# Fitting a nanobody to an AsnC family protein

The surface this binder covers consists of a helical stretch, the short loop leading into it, and a nearby strand. It belongs to an AsnC family protein from Halobacteria, and the binder is a nanobody of 121 residues.

Target sequence: MVHAFIMVKTAAGKSEGLLADIRGLEDVEEAHIVAGNYDIIAEVEAEEVYDILKVVSTNLQGLTGVTDTKTYIAMD

Starting nanobody: QVQLQESGGGLVQPGGSLRLSCAASGRIDNPLGISWFRQAPGKEREFVAVAIVLNDGTFYADSVQGRFTVSRDDAKNTVYLQMNSLKPEDTAVYYCAIYVDSEYRRGPSYWGQGTQVTVSS

Co-folded model of the target and the binder:
Amino acid sequence: MVHAFIMVKTAAGKSEGLLADIRGLEDVEEAHIVAGNYDIIAEVEAEEVYDILKVVSTNLQGLTGVTDTKTYIAMD
Amino acid sequence: QVQLQESGGGLVQPGGSLRLSCAASGRIDNPLGISWFRQAPGKEREFVAVAIVLNDGTFYADSVQGRFTVSRDDAKNTVYLQMNSLKPEDTAVYYCAIYVDSEYRRGPSYWGQGTQVTVSS
């Protein structure tokens, strides 16, 4: 089991729509609007490292309005 | 044709350090991560570390967290694994491997030939 926390920065006015889209992604367990330099934090939980790489590099990048991401990965 | 070549393995005493290199040649479409695996005698190959291609993210197995660091030199198409505070349990053949975006494969698509690391007094 692999866990990651992904901070997502969104285009202006896009955070609430993107929150729903991010919550719908496979392997995303939770997501929340946050304050600060980033707009959304997402918790991802998956069986394999590949799945985390796919969420970060492909699935999030496929969403219109995502402008930046930063990923924190934990192994447990 | 994609080729991965590891180097930098060798014999080292417990507490020592080694730096492994993985040089990549050829075109790799849709890379997701450049990773290190290892296989000790009689054991299954296990994940060690990955550098995420898109950003600065890195990820480590628990057994090496805090001791190993993965880094990239994109100008040279080379990935490094800095291994510090080495233990006898780190003895293994170390493989460089690349994850690509694939409909059919959930593990790395490209593998190197491996380089031996031996930690012993």

Every structure and every change in binding described here is a prediction, and none is a measurement. Each mutant is compared with the parent sequence, meaning the best design so far. Substitutions are always in the nanobody, and numbering runs sequentially along each chain rather than following an antibody scheme.

## Around the three CDR loops

Q: The starting nanobody has no reliable placement on the target, so its contacts are unknown. Is complex formation favoured or disfavoured by changing threonine 58 to isoleucine in CDR2?

A: Neither; predicted formation is about the same. Replacing the hydroxyl with hydrocarbon leaves the placement uncertain, and threonine stays.

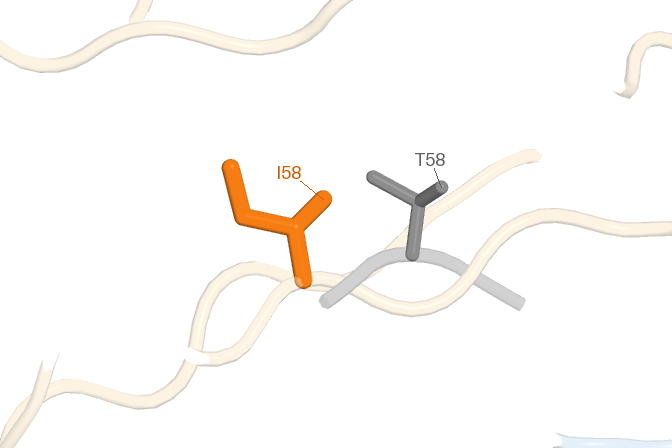
Threonine 58 to isoleucine, with no target residue close enough to draw; close-ups show old side chains in gray, new ones in orange and target residues in blue. Dashes in these pictures mark polar contacts in a single prediction; the text counts only contacts that most of the models share.

Q: How does changing leucine 32 to arginine in CDR1, together with isoleucine 52 to leucine in CDR2, affect recognition of the target?

A: Predicted recognition suffers. One substitution adds charge and the other moves a branch point, but with no dependable model of the complex, neither can be singled out.

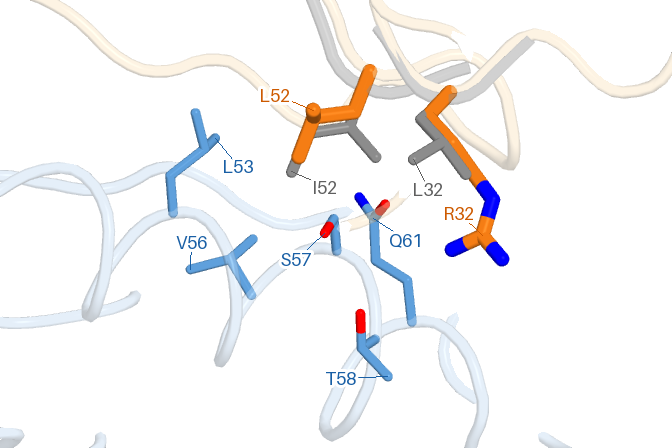
Leucine 32 to arginine and isoleucine 52 to leucine, overlaid near target Leu53, Val56 and Ser57.

Q: Is the mutant taking arginine 106 to leucine, in CDR3, worse at binding than the parent sequence?

A: Yes, it is predicted to be worse. A positive charge disappears, although the binding geometry is still too uncertain to identify a partner for it.

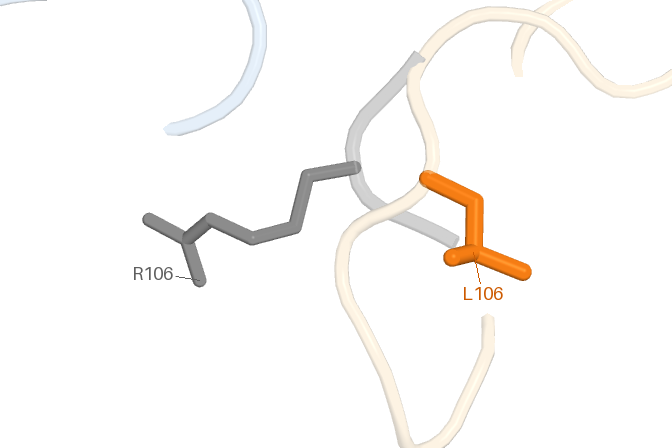
Arginine 106 to leucine in overlay, with no target residue near enough to show.

Q: Does changing asparagine 55 to glutamine in CDR2 favour or disfavour the complex?

A: Neither, in the prediction. Glutamine offers the same amide on a longer arm, and the nanobody still finds no settled position. Asparagine stays.

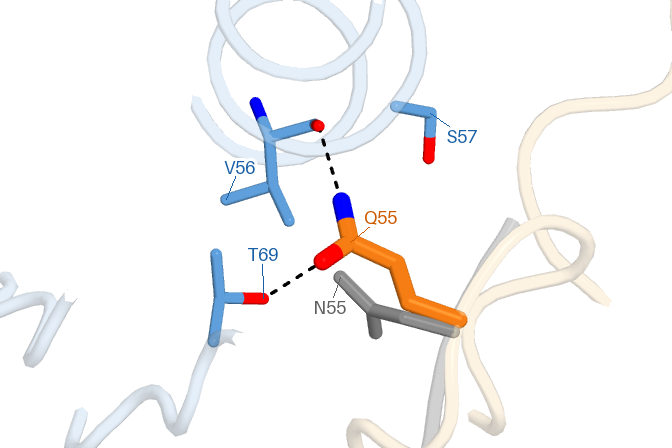
Asparagine 55 to glutamine, overlaid beside target Val56, Ser57 and Thr69.

Q: What happens to recognition on changing glycine 33 to asparagine in CDR1 and phenylalanine 59 to threonine in CDR2?

A: Modelled recognition suffers. The pair sacrifices both a flexible glycine and an aromatic ring, and there are no trustworthy contacts to say which matters.

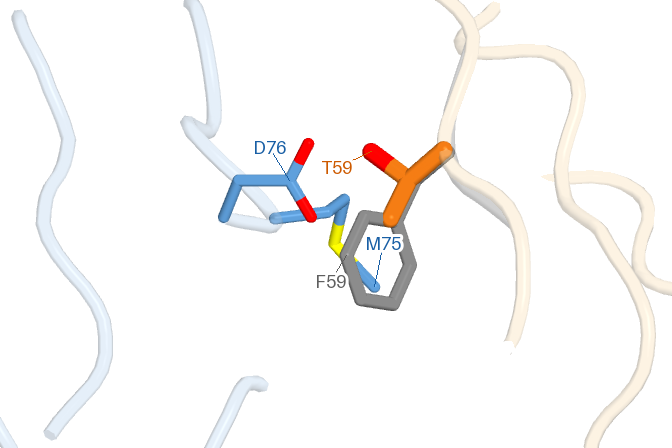
Phenylalanine 59 to threonine, overlaid near target Met75 and Asp76.

Q: Does changing glycine 33 to phenylalanine, on its own, give a worse binder?

A: Yes, predicted binding is worse. Both mutants that put a side chain here lose ground, so the loop may need glycine's small size or backbone freedom. With the placement unresolved, that remains a guess.

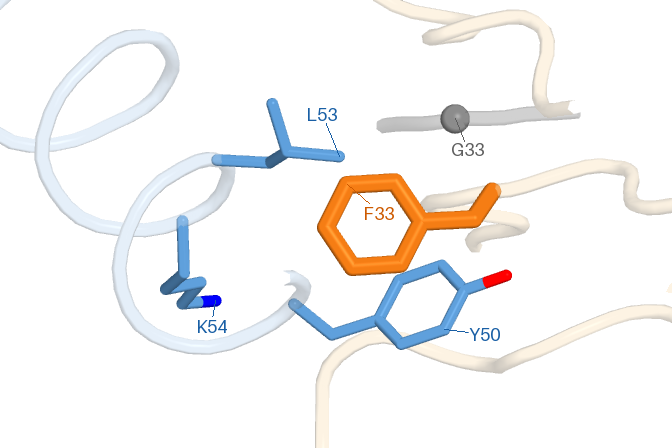
Glycine 33 to phenylalanine, with target Tyr50, Leu53 and Lys54.

Q: Is complex formation helped or hindered by changing leucine 54 to phenylalanine in CDR2?

A: Neither; the computed result is much the same. A larger hydrophobic group does not settle the nanobody, and the starting sequence remains the parent.

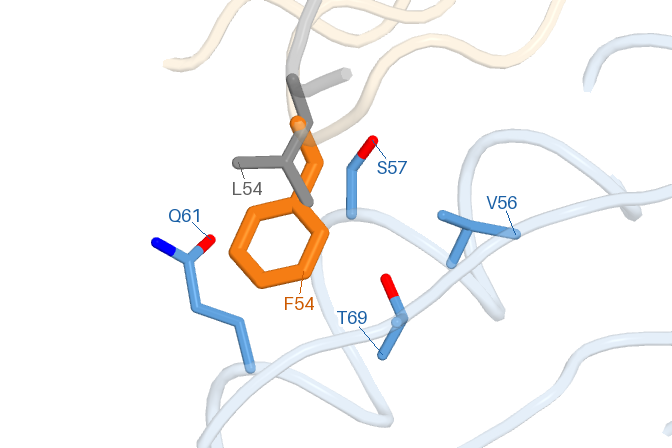
Leucine 54 to phenylalanine, near target Val56, Ser57, Gln61 and Thr69.

## The strand and the neighbouring helix

Q: Glycine 57 in CDR2 also has no assignable contacts. How does changing glycine 57 to serine affect recognition?

A: Predicted recognition improves, and this mutant becomes the parent sequence. The nanobody now has a credible placement, with the serine just grazing Lys70 and Thr71 on the target's strand. Such light contact hardly explains the gain. Serine is less flexible than glycine, so it may help by steadying the loop.

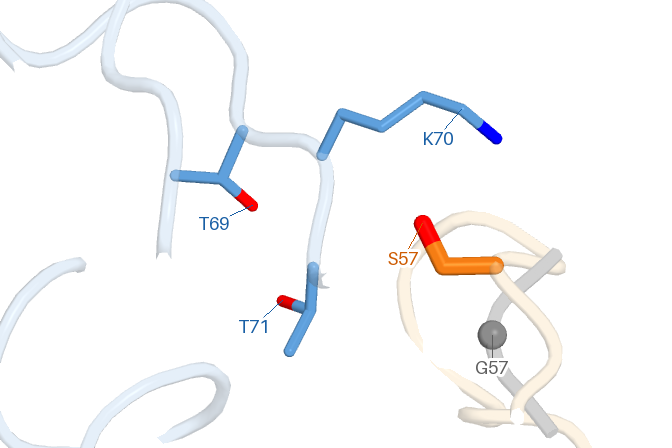
Glycine 57 to serine, beside target Thr69, Lys70 and Thr71.

Q: Binder Leu32 now rests against target Tyr50 and Leu53. Binder Arg106 forms salt bridges with target Glu47 and Asp51 and lies against Glu48 and Tyr50. Is a mutant taking leucine 32 to glycine and arginine 106 to tyrosine worse than its parent?

A: Yes, it is predicted to be far worse, and no reliable placement survives. Glycine has no side chain to cover the helix, and tyrosine has no positive charge for the acidic patch. Either loss, or both, could be responsible.

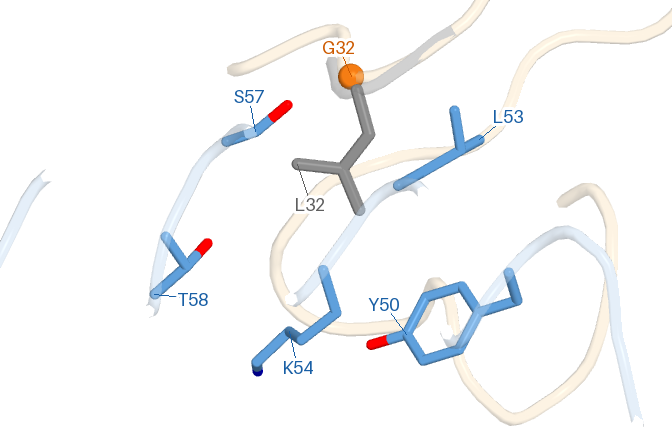
Leucine 32 to glycine, superposed on the parent complex near target Tyr50, Leu53 and Lys54.

Q: Binder Asn55 hydrogen bonds to target Thr69, including its backbone. Is the complex favoured or disfavoured by changing asparagine 55 to aspartate?

A: Favoured, according to the prediction, and Asp55 joins Ser57 in the parent sequence. The aspartate sits against target Thr69 and hydrogen bonds to it, to Thr71 and to the backbone of Thr71. A carboxylate is a good acceptor for hydroxyl and backbone NH groups, which probably suits this threonine-bearing strand. Elsewhere, binder Phe59 gains contact with target Ala74, while binder Phe47 loses contact with target Val49.

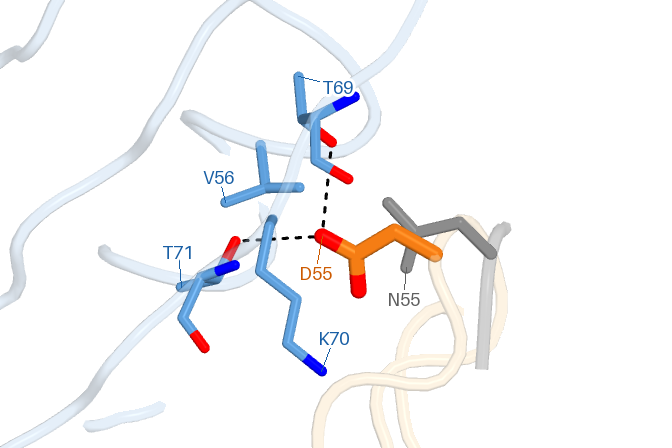
Asparagine 55 to aspartate, with target Thr69, Lys70 and Thr71.

Q: Binder Leu54 leans on target Val56 and Gln61. What does changing leucine 54 to aspartate do to recognition?

A: Predicted recognition looks essentially the same, so leucine stays. The aspartate hydrogen bonds to target Ser57 and touches both it and Gln61. Binder Leu32 picks up target Lys54 and binder Ile52 picks up target Val56, but binder Phe59 leaves target Ala74. These exchanges may cancel out. Since phenylalanine also makes little difference, position 54 seems tolerant.

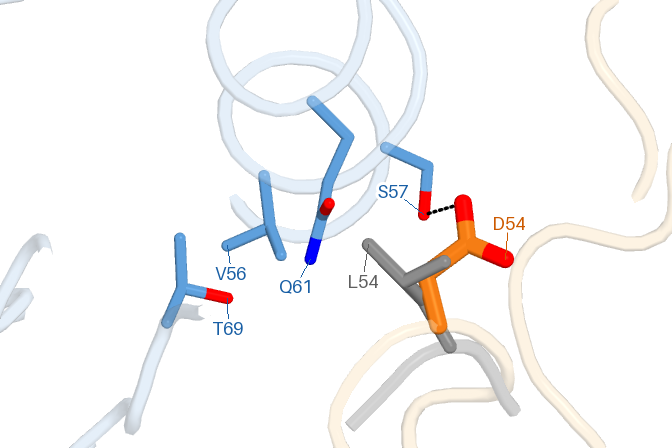
Leucine 54 to aspartate, among target Val56, Ser57 and Gln61.

## Aromatic and charged contacts

Q: In CDR3, Tyr99 lies against target Val49, Tyr50 and Leu53. Does changing tyrosine 99 to histidine make a worse binder?

A: Yes, predicted binding is much worse, and the nanobody's position becomes uncertain. Histidine keeps a ring, but a smaller and more polar one, which probably covers this hydrophobic patch poorly.

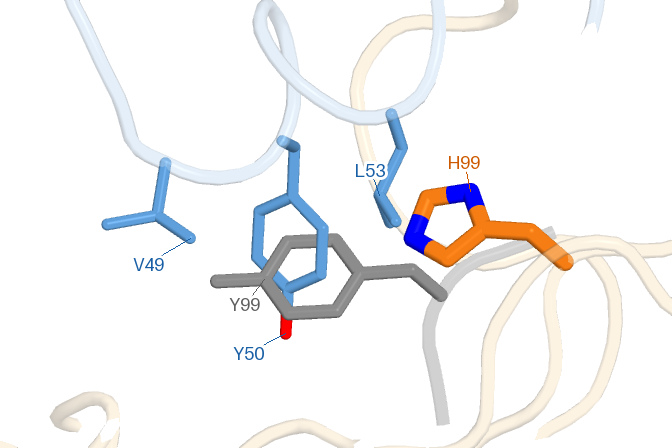
Tyrosine 99 to histidine, facing target Val49, Tyr50 and Leu53.

Q: Binder Asp55 hydrogen bonds to target Thr69 and Thr71. Does changing aspartate 55 to leucine favour or disfavour complex formation?

A: It strongly disfavours it in the model, leaving no dependable placement. Leucine has a similar branched shape, but its side chain cannot hydrogen bond. The strand therefore seems to need a polar partner here, with aspartate the best of those tried.

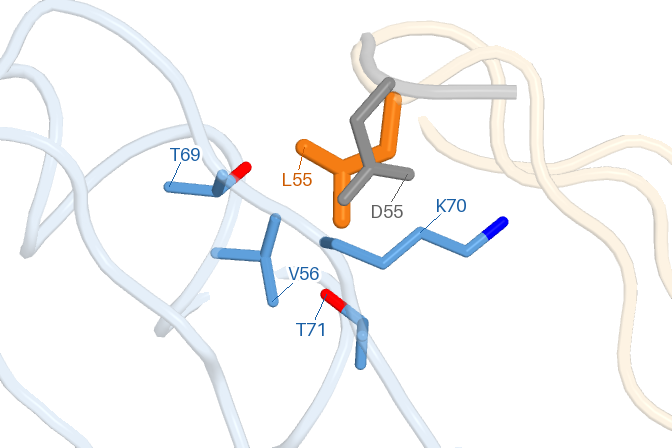
Aspartate 55 to leucine, superposed on the parent complex beside target Thr69, Lys70 and Thr71.

Q: In CDR3, Asp101 lies against target Lys54, forms a salt bridge with it and hydrogen bonds to target Thr58. Binder Arg106 pairs with target Glu47 and Asp51. How does recognition respond to changing aspartate 101 to serine and arginine 106 to leucine?

A: Predicted recognition suffers badly, and the complex loses its defined arrangement. Removing both sets of salt bridges is the likely cause. The leucine substitution is unfavourable by itself in the starting sequence, but the serine is never tested alone, so its share is unknown.

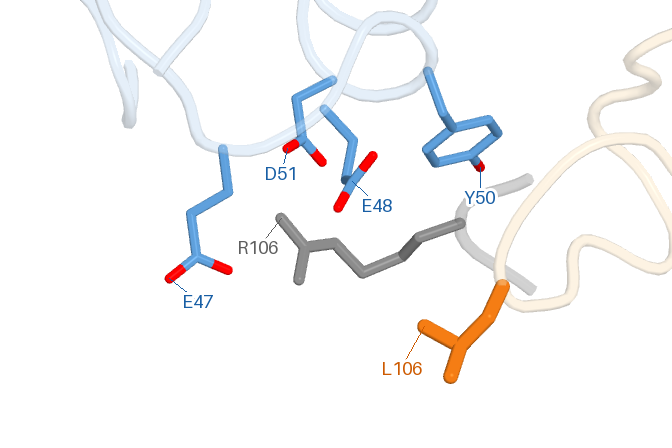
Arginine 106 to leucine, superposed on the parent complex near target Glu47, Glu48, Tyr50 and Asp51.

## Packing along the helix and strand

Q: Binder Leu32 touches target Tyr50 and Leu53, while binder Leu54 touches target Val56 and Gln61. Is the mutant taking leucine 32 to phenylalanine and leucine 54 to alanine worse than the parent sequence?

A: No, it is predicted to be better, and both substitutions carry forward. Phe32 keeps the leucine's contacts and extends along the helix to target Lys54 and Ser57. Ala54 sits against target Ser57 and Gln61. Meanwhile, binder Asp101 gives up its packing against target Lys54 and its hydrogen bond to target Thr58. The ring's wider coverage is a plausible reason for the gain, but the smaller alanine may also contribute, and neither is tested separately.

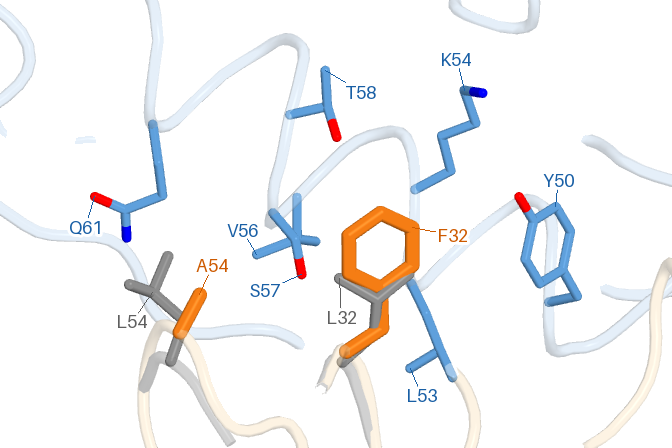
Leucine 32 to phenylalanine and leucine 54 to alanine, along target Tyr50, Leu53, Lys54, Ser57 and Gln61.

Q: By now, binder Ser57 rests on target Thr71 and hydrogen bonds to its backbone. Is the complex favoured or disfavoured by changing serine 57 to isoleucine?

A: Heavily disfavoured in the prediction, with no reliable placement left. Isoleucine lacks the hydroxyl and brings branched bulk that may crowd the strand. As serine also beats glycine, a small polar side chain appears to fit best.

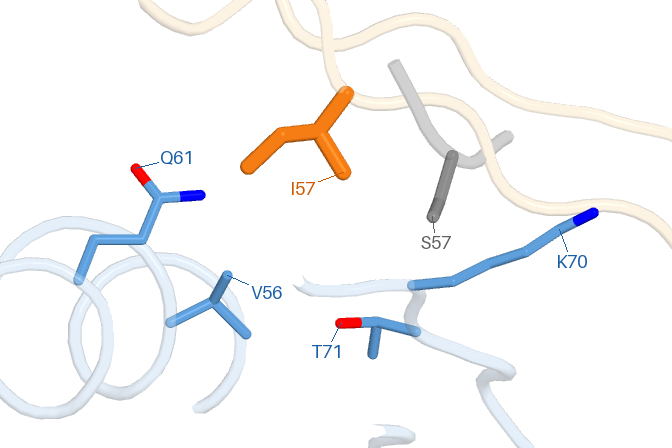
Serine 57 to isoleucine, near target Lys70 and Thr71.

Q: In this parent, binder Tyr99 contacts target Tyr50 and Leu53. What is the effect on recognition of changing tyrosine 99 to leucine?

A: Predicted recognition suffers greatly. Leucine still touches both residues, so the local contacts alone do not explain the drop. Elsewhere, binder Phe47 loses target Met75, and binder Asp101 loses its hydrogen bond to target Tyr50. Taken with the histidine result, this suggests that neither a small ring nor plain hydrophobicity is enough, and that tyrosine's full shape may help seat the wider interface.

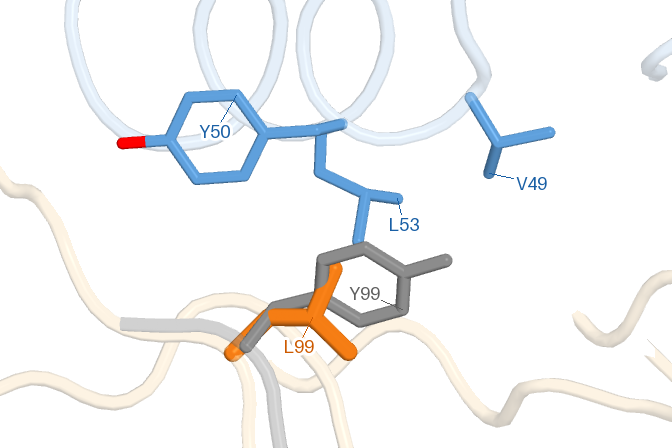
Tyrosine 99 to leucine, against target Val49, Tyr50 and Leu53.

## What this target wants from a binder

The best design overall combines leucine 32 to phenylalanine, leucine 54 to alanine, asparagine 55 to aspartate and glycine 57 to serine. Its predicted binding is far better than that of the start, although the modelled interface is only moderately certain.

Final nanobody: QVQLQESGGGLVQPGGSLRLSCAASGRIDNPFGISWFRQAPGKEREFVAVAIVADDSTFYADSVQGRFTVSRDDAKNTVYLQMNSLKPEDTAVYYCAIYVDSEYRRGPSYWGQGTQVTVSS

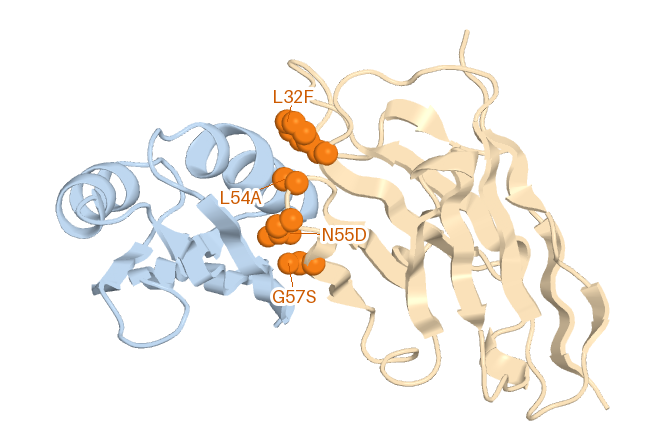
The whole final complex, with the target in pale blue, the binder in pale orange and side chains that differ from the start as orange spheres.

On the helix, the predictions favour large aromatic side chains over target Tyr50 and Leu53. The binder supplies Tyr99 and Phe32, the latter supported only in combination with Ala54. Position 54 otherwise seems to accept varied chemistry.

At the strand, they favour short polar side chains: binder Asp55 to hydrogen bond with target Thr69 and Thr71, and binder Ser57 to meet the backbone of Thr71. Hydrophobic residues complete the modelled surface, with binder Ile52 on target Leu53 and Thr71, binder Phe59 on target Ile73 and Met75, and framework Phe47 also on Met75. Their individual contributions are untested.

Around the helix, the models favour matching charges. Binder Arg106 pairs with target Glu47 and Asp51, and binder Asp101 with target Lys54, though the evidence for the arginine is firmer.

The predictions argue against hydrophobic replacements at binder positions 55 and 57, shrinking Tyr99, removing the charge of Arg106 and, more tentatively, adding bulk at Gly33.